# Swapping side chains on a minibinder for RNA 2',3'-cyclic phosphodiesterase

The target is RNA 2',3'-cyclic phosphodiesterase from Alphaproteobacteria.

Target sequence: MRLFVAIALPEDIKANIGALRGGIPEARWITAENAHVTLAFIGEVQSPMMMDISLALGRIKFPSFDMDIEGVGVFGSNKRPRVLWAGIRPTPTISLLHQKIVTAIESVGASVDDRRFRPHITLARVHKSPYEKVRHFLIDHALFKTATLPVTNFTLFSSHLSSSAAIYREEISFDLLAPVPS

Starting binder: QREEDARIVKRLFLRRMRRLLDYLGRARANAARNGDEGGEAEAEANERAVRDEIYRIVRFFYRYMKRNGFSEEDIAEFRLLAAAALAELAR

Backbone model:
Amino acid sequence: MRLFVAIALPEDIKANIGALRGGIPEARWITAENAHVTLAFIGEVQSPMMMDISLALGRIKFPSFDMDIEGVGVFGSNKRPRVLWAGIRPTPTISLLHQKIVTAIESVGASVDDRRFRPHITLARVHKSPYEKVRHFLIDHALFKTATLPVTNFTLFSSHLSSSAAIYREEISFDLLAPVPS
Amino acid sequence: QREEDARIVKRLFLRRMRRLLDYLGRARANAARNGDEGGEAEAEANERAVRDEIYRIVRFFYRYMKRNGFSEEDIAEFRLLAAAALAELAR
């Protein structure tokens, strides 16, 4: 069972993400239904470890917060683009939540192979795509923005490979506390 | 904490039951469209497979709760949830 922890997106945000598709026919687009913000990748585990991870994640106490989705970018180089993404305005808050999740997963003996945390929404894999088409996409969508997303929970997902795409299943969601007054 | 652990275990169990019952509902709808001896045999095989998987999951959760020192009250409540899932299958 391949596991990851993520922030799920509401339907209006998924629709905004889905509207970005196009302009790069060589790209492998992630479906709007599968769009999410990854907080930690765990990988393959057995059912007892998945239970232990779930209990450890359930002990996290963390306030709700707002997340701003804006802009587009690419991971990789100009000659070898790899991952096209929608951006998330950086805050210490989402980085702290990420760290608490990693700590909980490691506390039960599971590993998280997470080199550098760079929160984003993957739109497409573009390593077979001409950079010129990626560049045009980045220019065309430079001002992309969604409504502010109140983050009130995070979710443990399992990933399943089908013949045509990955299928993500929500295993359990964990509610965050009330937000800290600003 | 113990109450939160028990709640998480129950939510994971109910999620897995919902997934199996949704699968069976789709499989029954597909078999009904075929409407012949092949459809009836497929529906029976699917129901048997779902029943077997429900029992397997119930045994796994029960053993996990016992091994991890969940209370007798939590385990009794889990048994009620398991019985409700099996009753849903019978419909």

Every structure and binding effect here is a computed estimate, not a measurement.

## 1. D5I/V9E

D5I/V9E likely makes the binder much looser than the starting design, and leaves it without a reliable pose. On the binder's first helix, D5 forms a salt bridge with target R59, and V9 rests on target M51. Isoleucine cannot make that bridge, and glutamate brings charge beside a greasy methionine, so either swap could be costly.

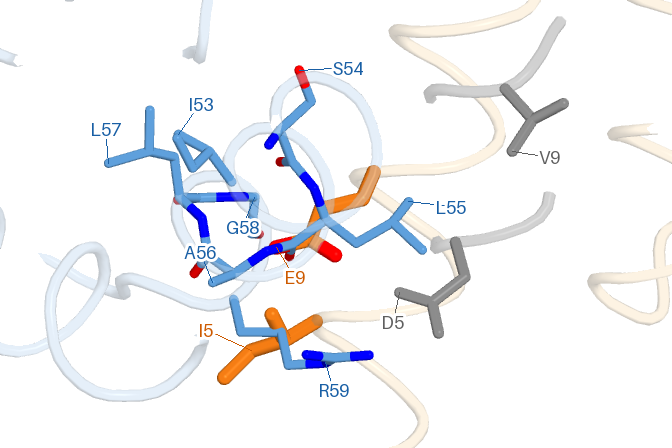
D5I/V9E laid onto the earlier pose near target L55 and R59, with old side chains gray, new ones orange and target residues blue. Dashes in these pictures mark polar contacts in a single prediction; only those that persist from model to model count as bonds in the text.

## 2. F61L/Y64I

The model estimates that F61L/Y64I greatly diminishes binding, and cannot place the variant with confidence. Both original rings, on the binder's second helix, cover target M51, while Y64 also touches target L55 and hydrogen-bonds to target D52. The replacements remain hydrophobic but probably lack the reach, and neither offers a hydroxyl.

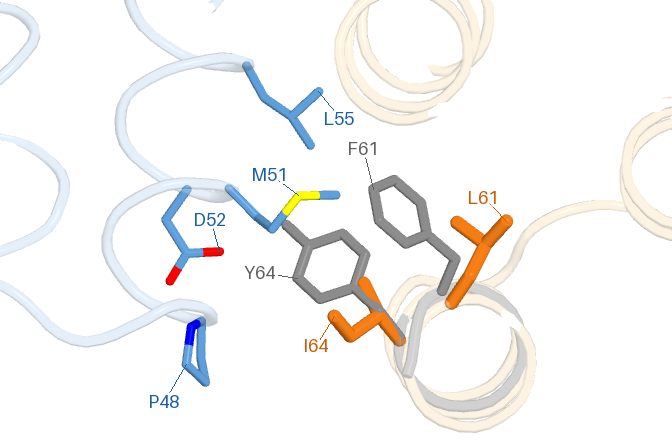
F61L/Y64I laid onto the earlier pose, with target P48, M51, D52 and L55.

## 3. I8L/R19K

If the binder takes on I8L/R19K, its engagement will likely be severely impaired. Binder I8 nestles among target S54, L55, G58 and I172, and binder R19 pairs with target E171. Both swaps look conservative, but branching and charge geometry may matter; the uncertain pose cannot tell us which.

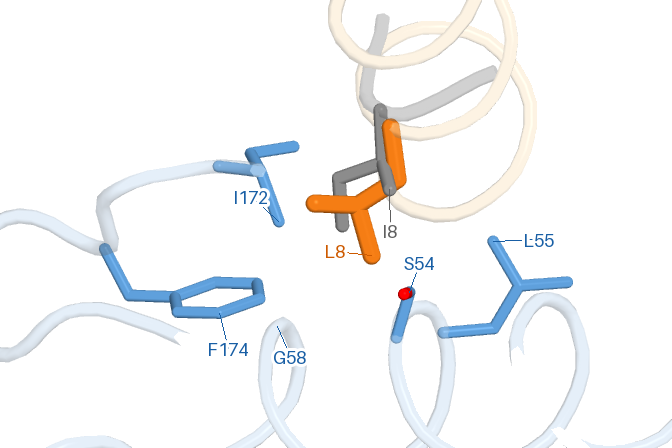
I8L laid onto the earlier pose, with target S54, L55, G58, I172 and F174.

## 4. E4L/L12E

If E4L/L12E is introduced, binding is predicted to weaken sharply, with no dependable pose. Binder E4 only grazes the target, whereas binder L12 lies against target M50, M51 and I172. Burying a carboxylate in that hydrophobic patch is the likelier problem.

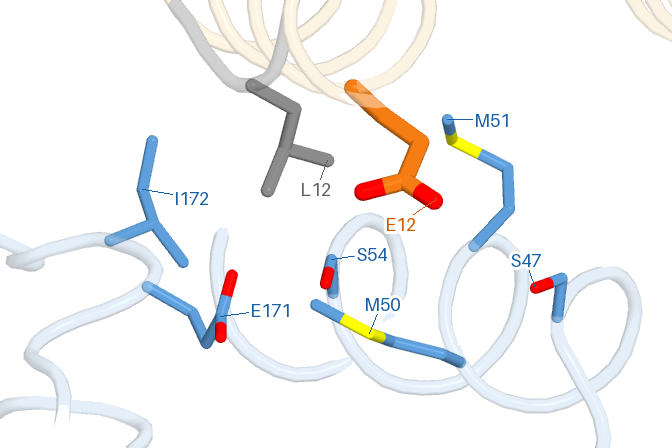
L12E with target M50, M51, I172 and their neighbors.

## 5. F60V/N68K

Incorporating F60V/N68K is expected to boost affinity. On the second helix, valine gives up most of F60's packing on target S47, P48 and M51, but K68 forms a salt bridge with target D52 where asparagine had no lasting contact. Binder R16 also gains a hydrogen bond to target S47, while binder V9 eases off target M51. The new charge pair plausibly helps, and both swaps enter the running best.

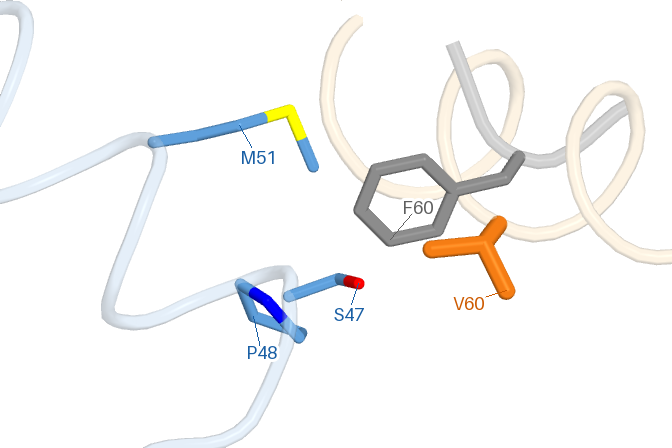
F60V with target S47, P48 and M51.

## 6. V9P/R19K

V9P/R19K likely makes the binder far looser than the running best, and no convincing pose emerges. Binder V9 now contributes little contact, but proline could disrupt the first helix. Lysine may also fail to reproduce R19's bonds to target E171 and the E170 backbone.

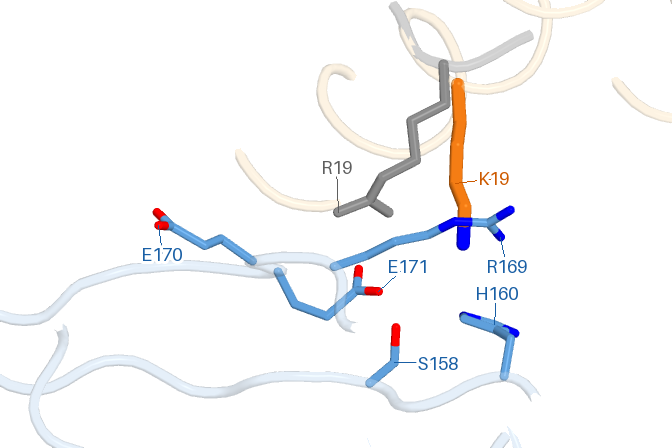
R19K laid onto the earlier pose, with target R169, E170, E171 and nearby residues.

## 7. R15H/Y64M

By the model's estimate, R15H/Y64M cuts binding heavily and leaves the docking uncertain. Binder R15 hydrogen-bonds to the backbone of target E170, which histidine may not reach. Methionine cannot replace Y64's hydrogen bond to target D52. This second setback involving Y64 suggests the tyrosine matters, though neither variant isolates it.

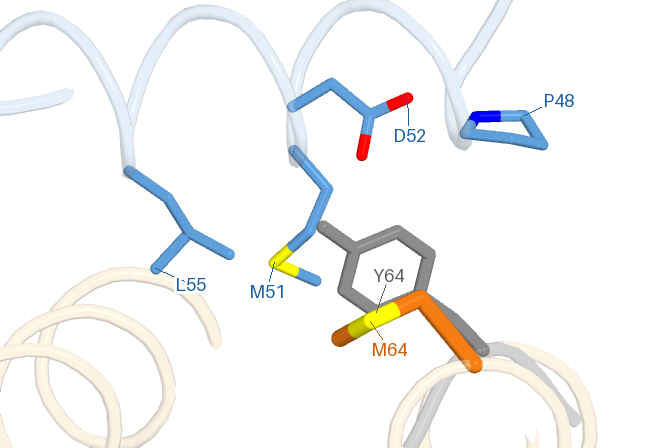
Y64M with target P48, M51, D52 and L55.

## 8. D5F/R19E

With D5F/R19E, the binder's engagement will likely be badly impaired, and its pose is unresolved. Phenylalanine cannot pair with target R59 as D5 does. Glutamate at 19 might suit target R169, but it would also face target E171, turning an attraction into a repulsion.

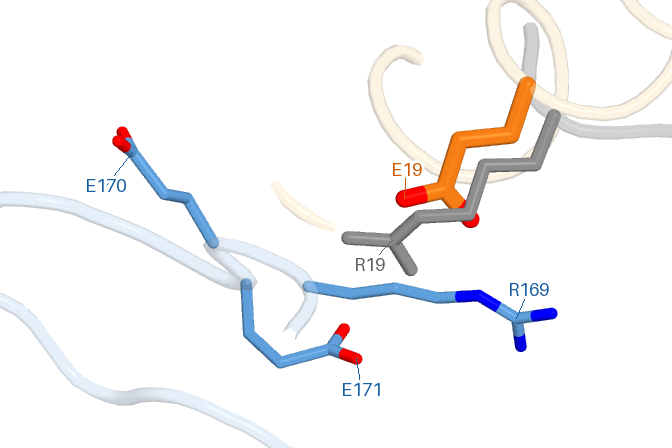
R19E with target R169, E170 and E171.

## 9. I8S/R11E

If I8S/R11E is introduced, modelled binding weakens greatly, without a trustworthy pose. Binder I8 and R11 both lean on target I172. Small, polar serine would probably leave a gap between that strand residue and target L55, while glutamate shortens the other side chain and reverses its charge.

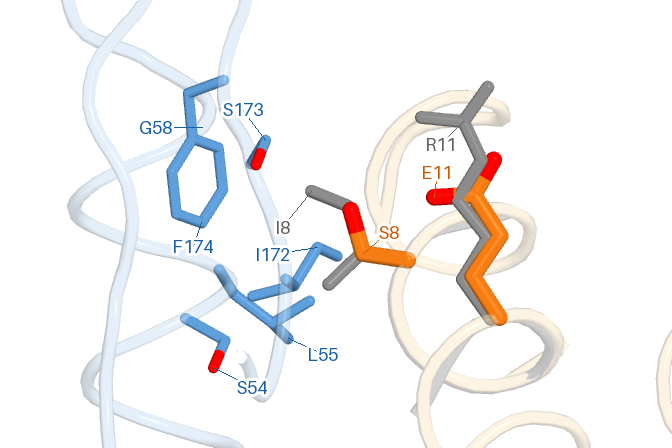
I8S/R11E laid onto the earlier pose, with target L55, I172, S173 and their neighbors.

## 10. I8M/R15L

Incorporating I8M/R15L is predicted to reduce affinity substantially. Binder M8 keeps target L55 and I172, trading target S54 for F174. Binder L15 packs on target I172 but loses arginine's hydrogen bond to the target backbone, and binder R16 releases target S47. The new hydrophobic contacts apparently do not repay these losses.

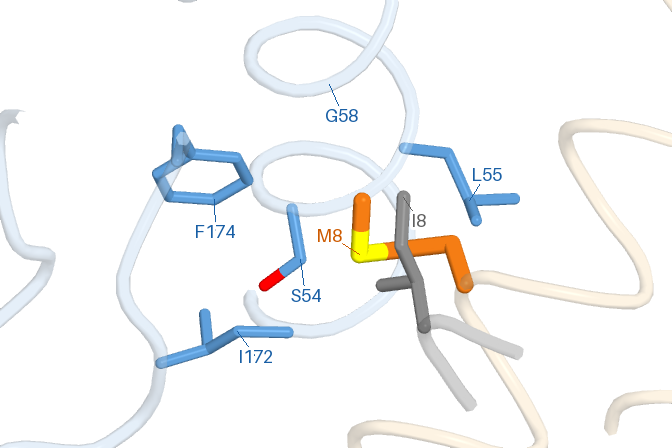
I8M with target S54, L55, G58, I172 and F174.

## 11. Q1D/V60F

Q1D/V60F likely makes the binder neither tighter nor looser, so the running best stands. At the binder's tip, aspartate only brushes target R59, which Q1 lay against. Restored F60 covers target S47, P48 and M51, but binder R16 and Y64 lose their contacts with S47 and P48, respectively. This hints that K68 supplied the gain in variant 5, although Q1D clouds the comparison.

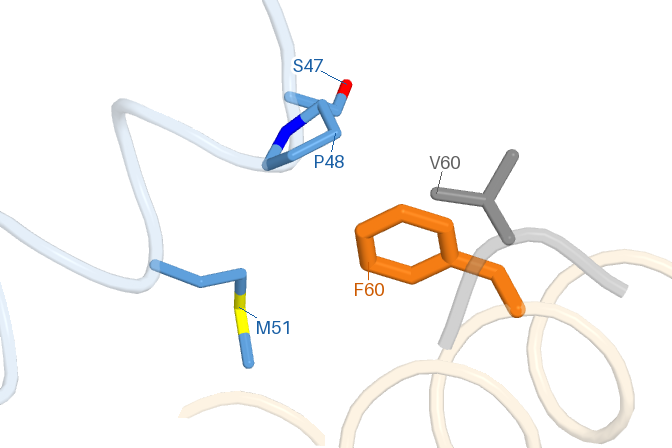
V60F with target S47, P48 and M51.

## 12. L12A/R16Q

The model estimates that L12A/R16Q strongly diminishes binding, and finds no secure placement. Alanine is probably too small to span target M50, M51, E171 and I172 as L12 does. Glutamine may miss R16's hydrogen bond to target S47, but variant 11 loses that bond without evident cost, which points toward position 12.

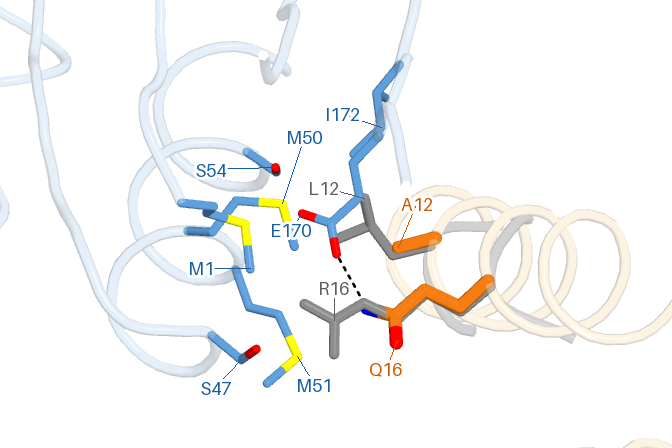
L12A/R16Q with target S47, M50, M51, I172 and nearby residues.

## 13. R15N/F61S

If the binder takes on R15N/F61S, its engagement will likely be preserved, and the running best is unchanged. Binder N15 hydrogen-bonds to the backbone of target E171 instead of E170, so a well-placed bond may matter more here than charge. Binder S61 scarcely reaches target M51, suggesting that the ring is dispensable and that Y64I was the costlier swap in variant 2.

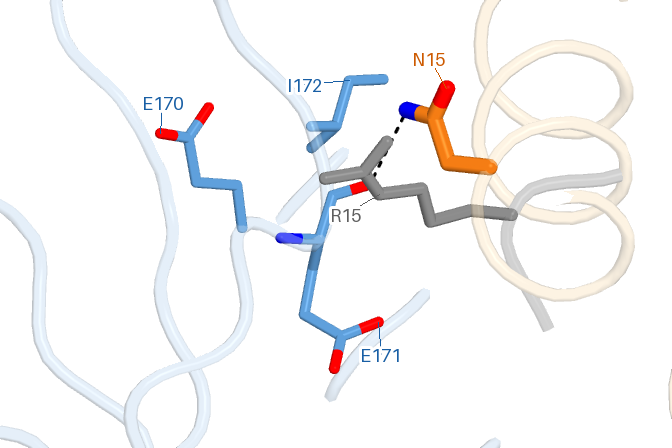
R15N with target E170, E171 and I172.

## 14. L12Y/K68R

If L12Y/K68R is introduced, binding is expected to weaken markedly. Binder R68 retains the salt bridge to target D52. Binder Y12 keeps target M50, M51 and E171 but loses I172, and binder Q1, R16 and R19 each shed a contact. The bulky ring may be displacing the first helix.

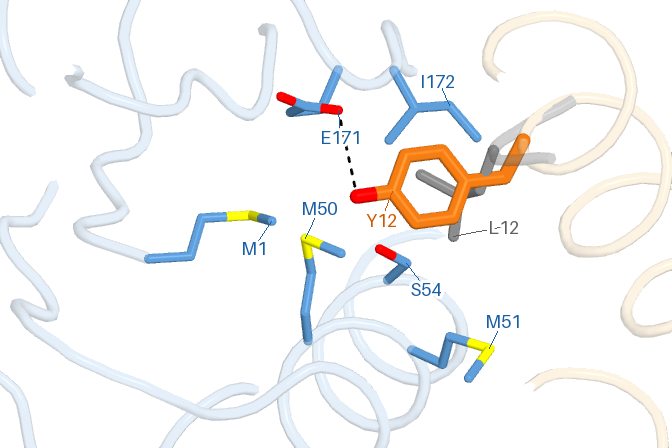
L12Y with target M50, M51, E171, I172 and their neighbors.

## 15. R19Y/Y23D

Incorporating R19Y/Y23D is predicted to boost affinity. Binder Y19 gives up the salt bridge to target E171 but keeps its packing on target R169 and its hydrogen bond to the E170 backbone, without setting a positive charge beside R169. Further along the helix, D23 forms a salt bridge with R169, where Y23 had no stable contact. Better charge matching probably explains the gain, even though binder R26 now lies near R169. Both swaps join the running best.

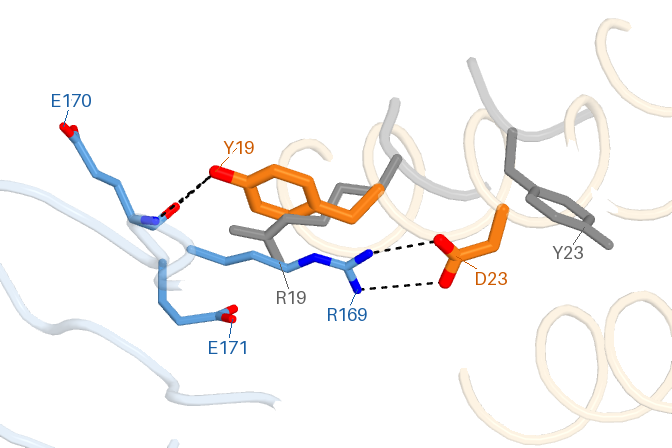
R19Y/Y23D with target R169, E170 and E171.

## 16. D5N/I57K

D5N/I57K likely leaves the binder about as tight as the running best, and is not kept. Binder N5 still packs on target L55 but loses the salt bridge to R59. On the second helix, K57 hydrogen-bonds to target S47, which isoleucine hardly reached. The effects may cancel, or both may be small.

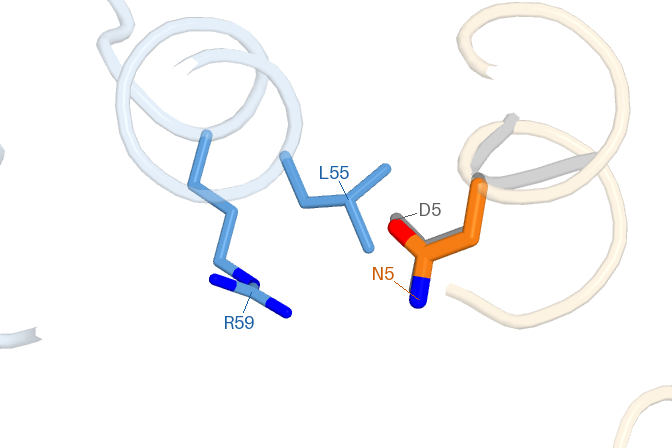
D5N with target L55 and R59.

## 17. L12F/F61W

The model estimates that L12F/F61W diminishes binding considerably. Binder F12 gains target M50 and L156 but loses M51 and I172, while binder W61 spreads across target M50 and M51. As with tyrosine, a ring at 12 forfeits I172, suggesting a poor fit, though tryptophan may add crowding.

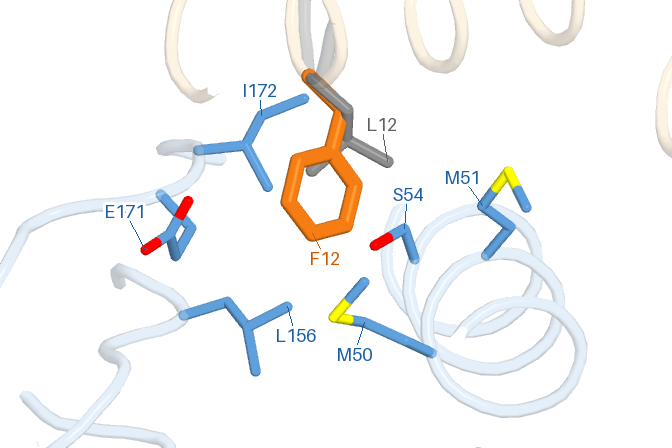
L12F with target M50, M51, S54, L156, E171 and I172.

## What this target wants

The best design overall is variant 15, which carries R19Y/Y23D/F60V/N68K and is predicted, with a confident interface, to bind far better than the start.

Final binder: QREEDARIVKRLFLRRMRYLLDDLGRARANAARNGDEGGEAEAEANERAVRDEIYRIVRVFYRYMKRKGFSEEDIAEFRLLAAAALAELAR

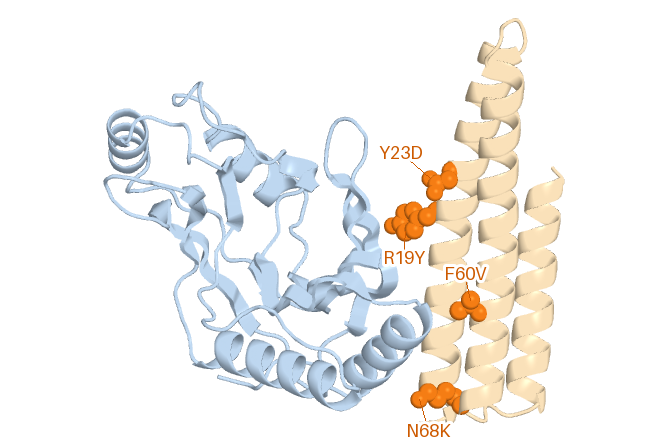
The final complex, with the target pale blue, the binder pale orange and side chains that differ from the start as orange spheres.

The predictions favor a closely fitted hydrophobic core: binder I8 and L12 against target M51, S54, L55 and I172, with binder Y64 covering target P48, M51 and L55 and hydrogen-bonding to D52. Around it they favor complementary charges, with binder K68 facing target D52, D23 facing target R169 and, less critically, D5 facing target R59. Along the target's strand, they favor polar side chains that can reach the backbone, such as binder R11, Y19, and arginine or asparagine at 15.

Binder positions 1, 57 and 60 appear tolerant, and 61 accepts serine. The predictions argue against changing I8 or Y64, putting charged, tiny or aromatic residues at 12, placing lysine or glutamate at 19, or introducing hydrophobic residues at 5 or proline into the first helix. Because every variant pairs two swaps, these single-position preferences remain inferences.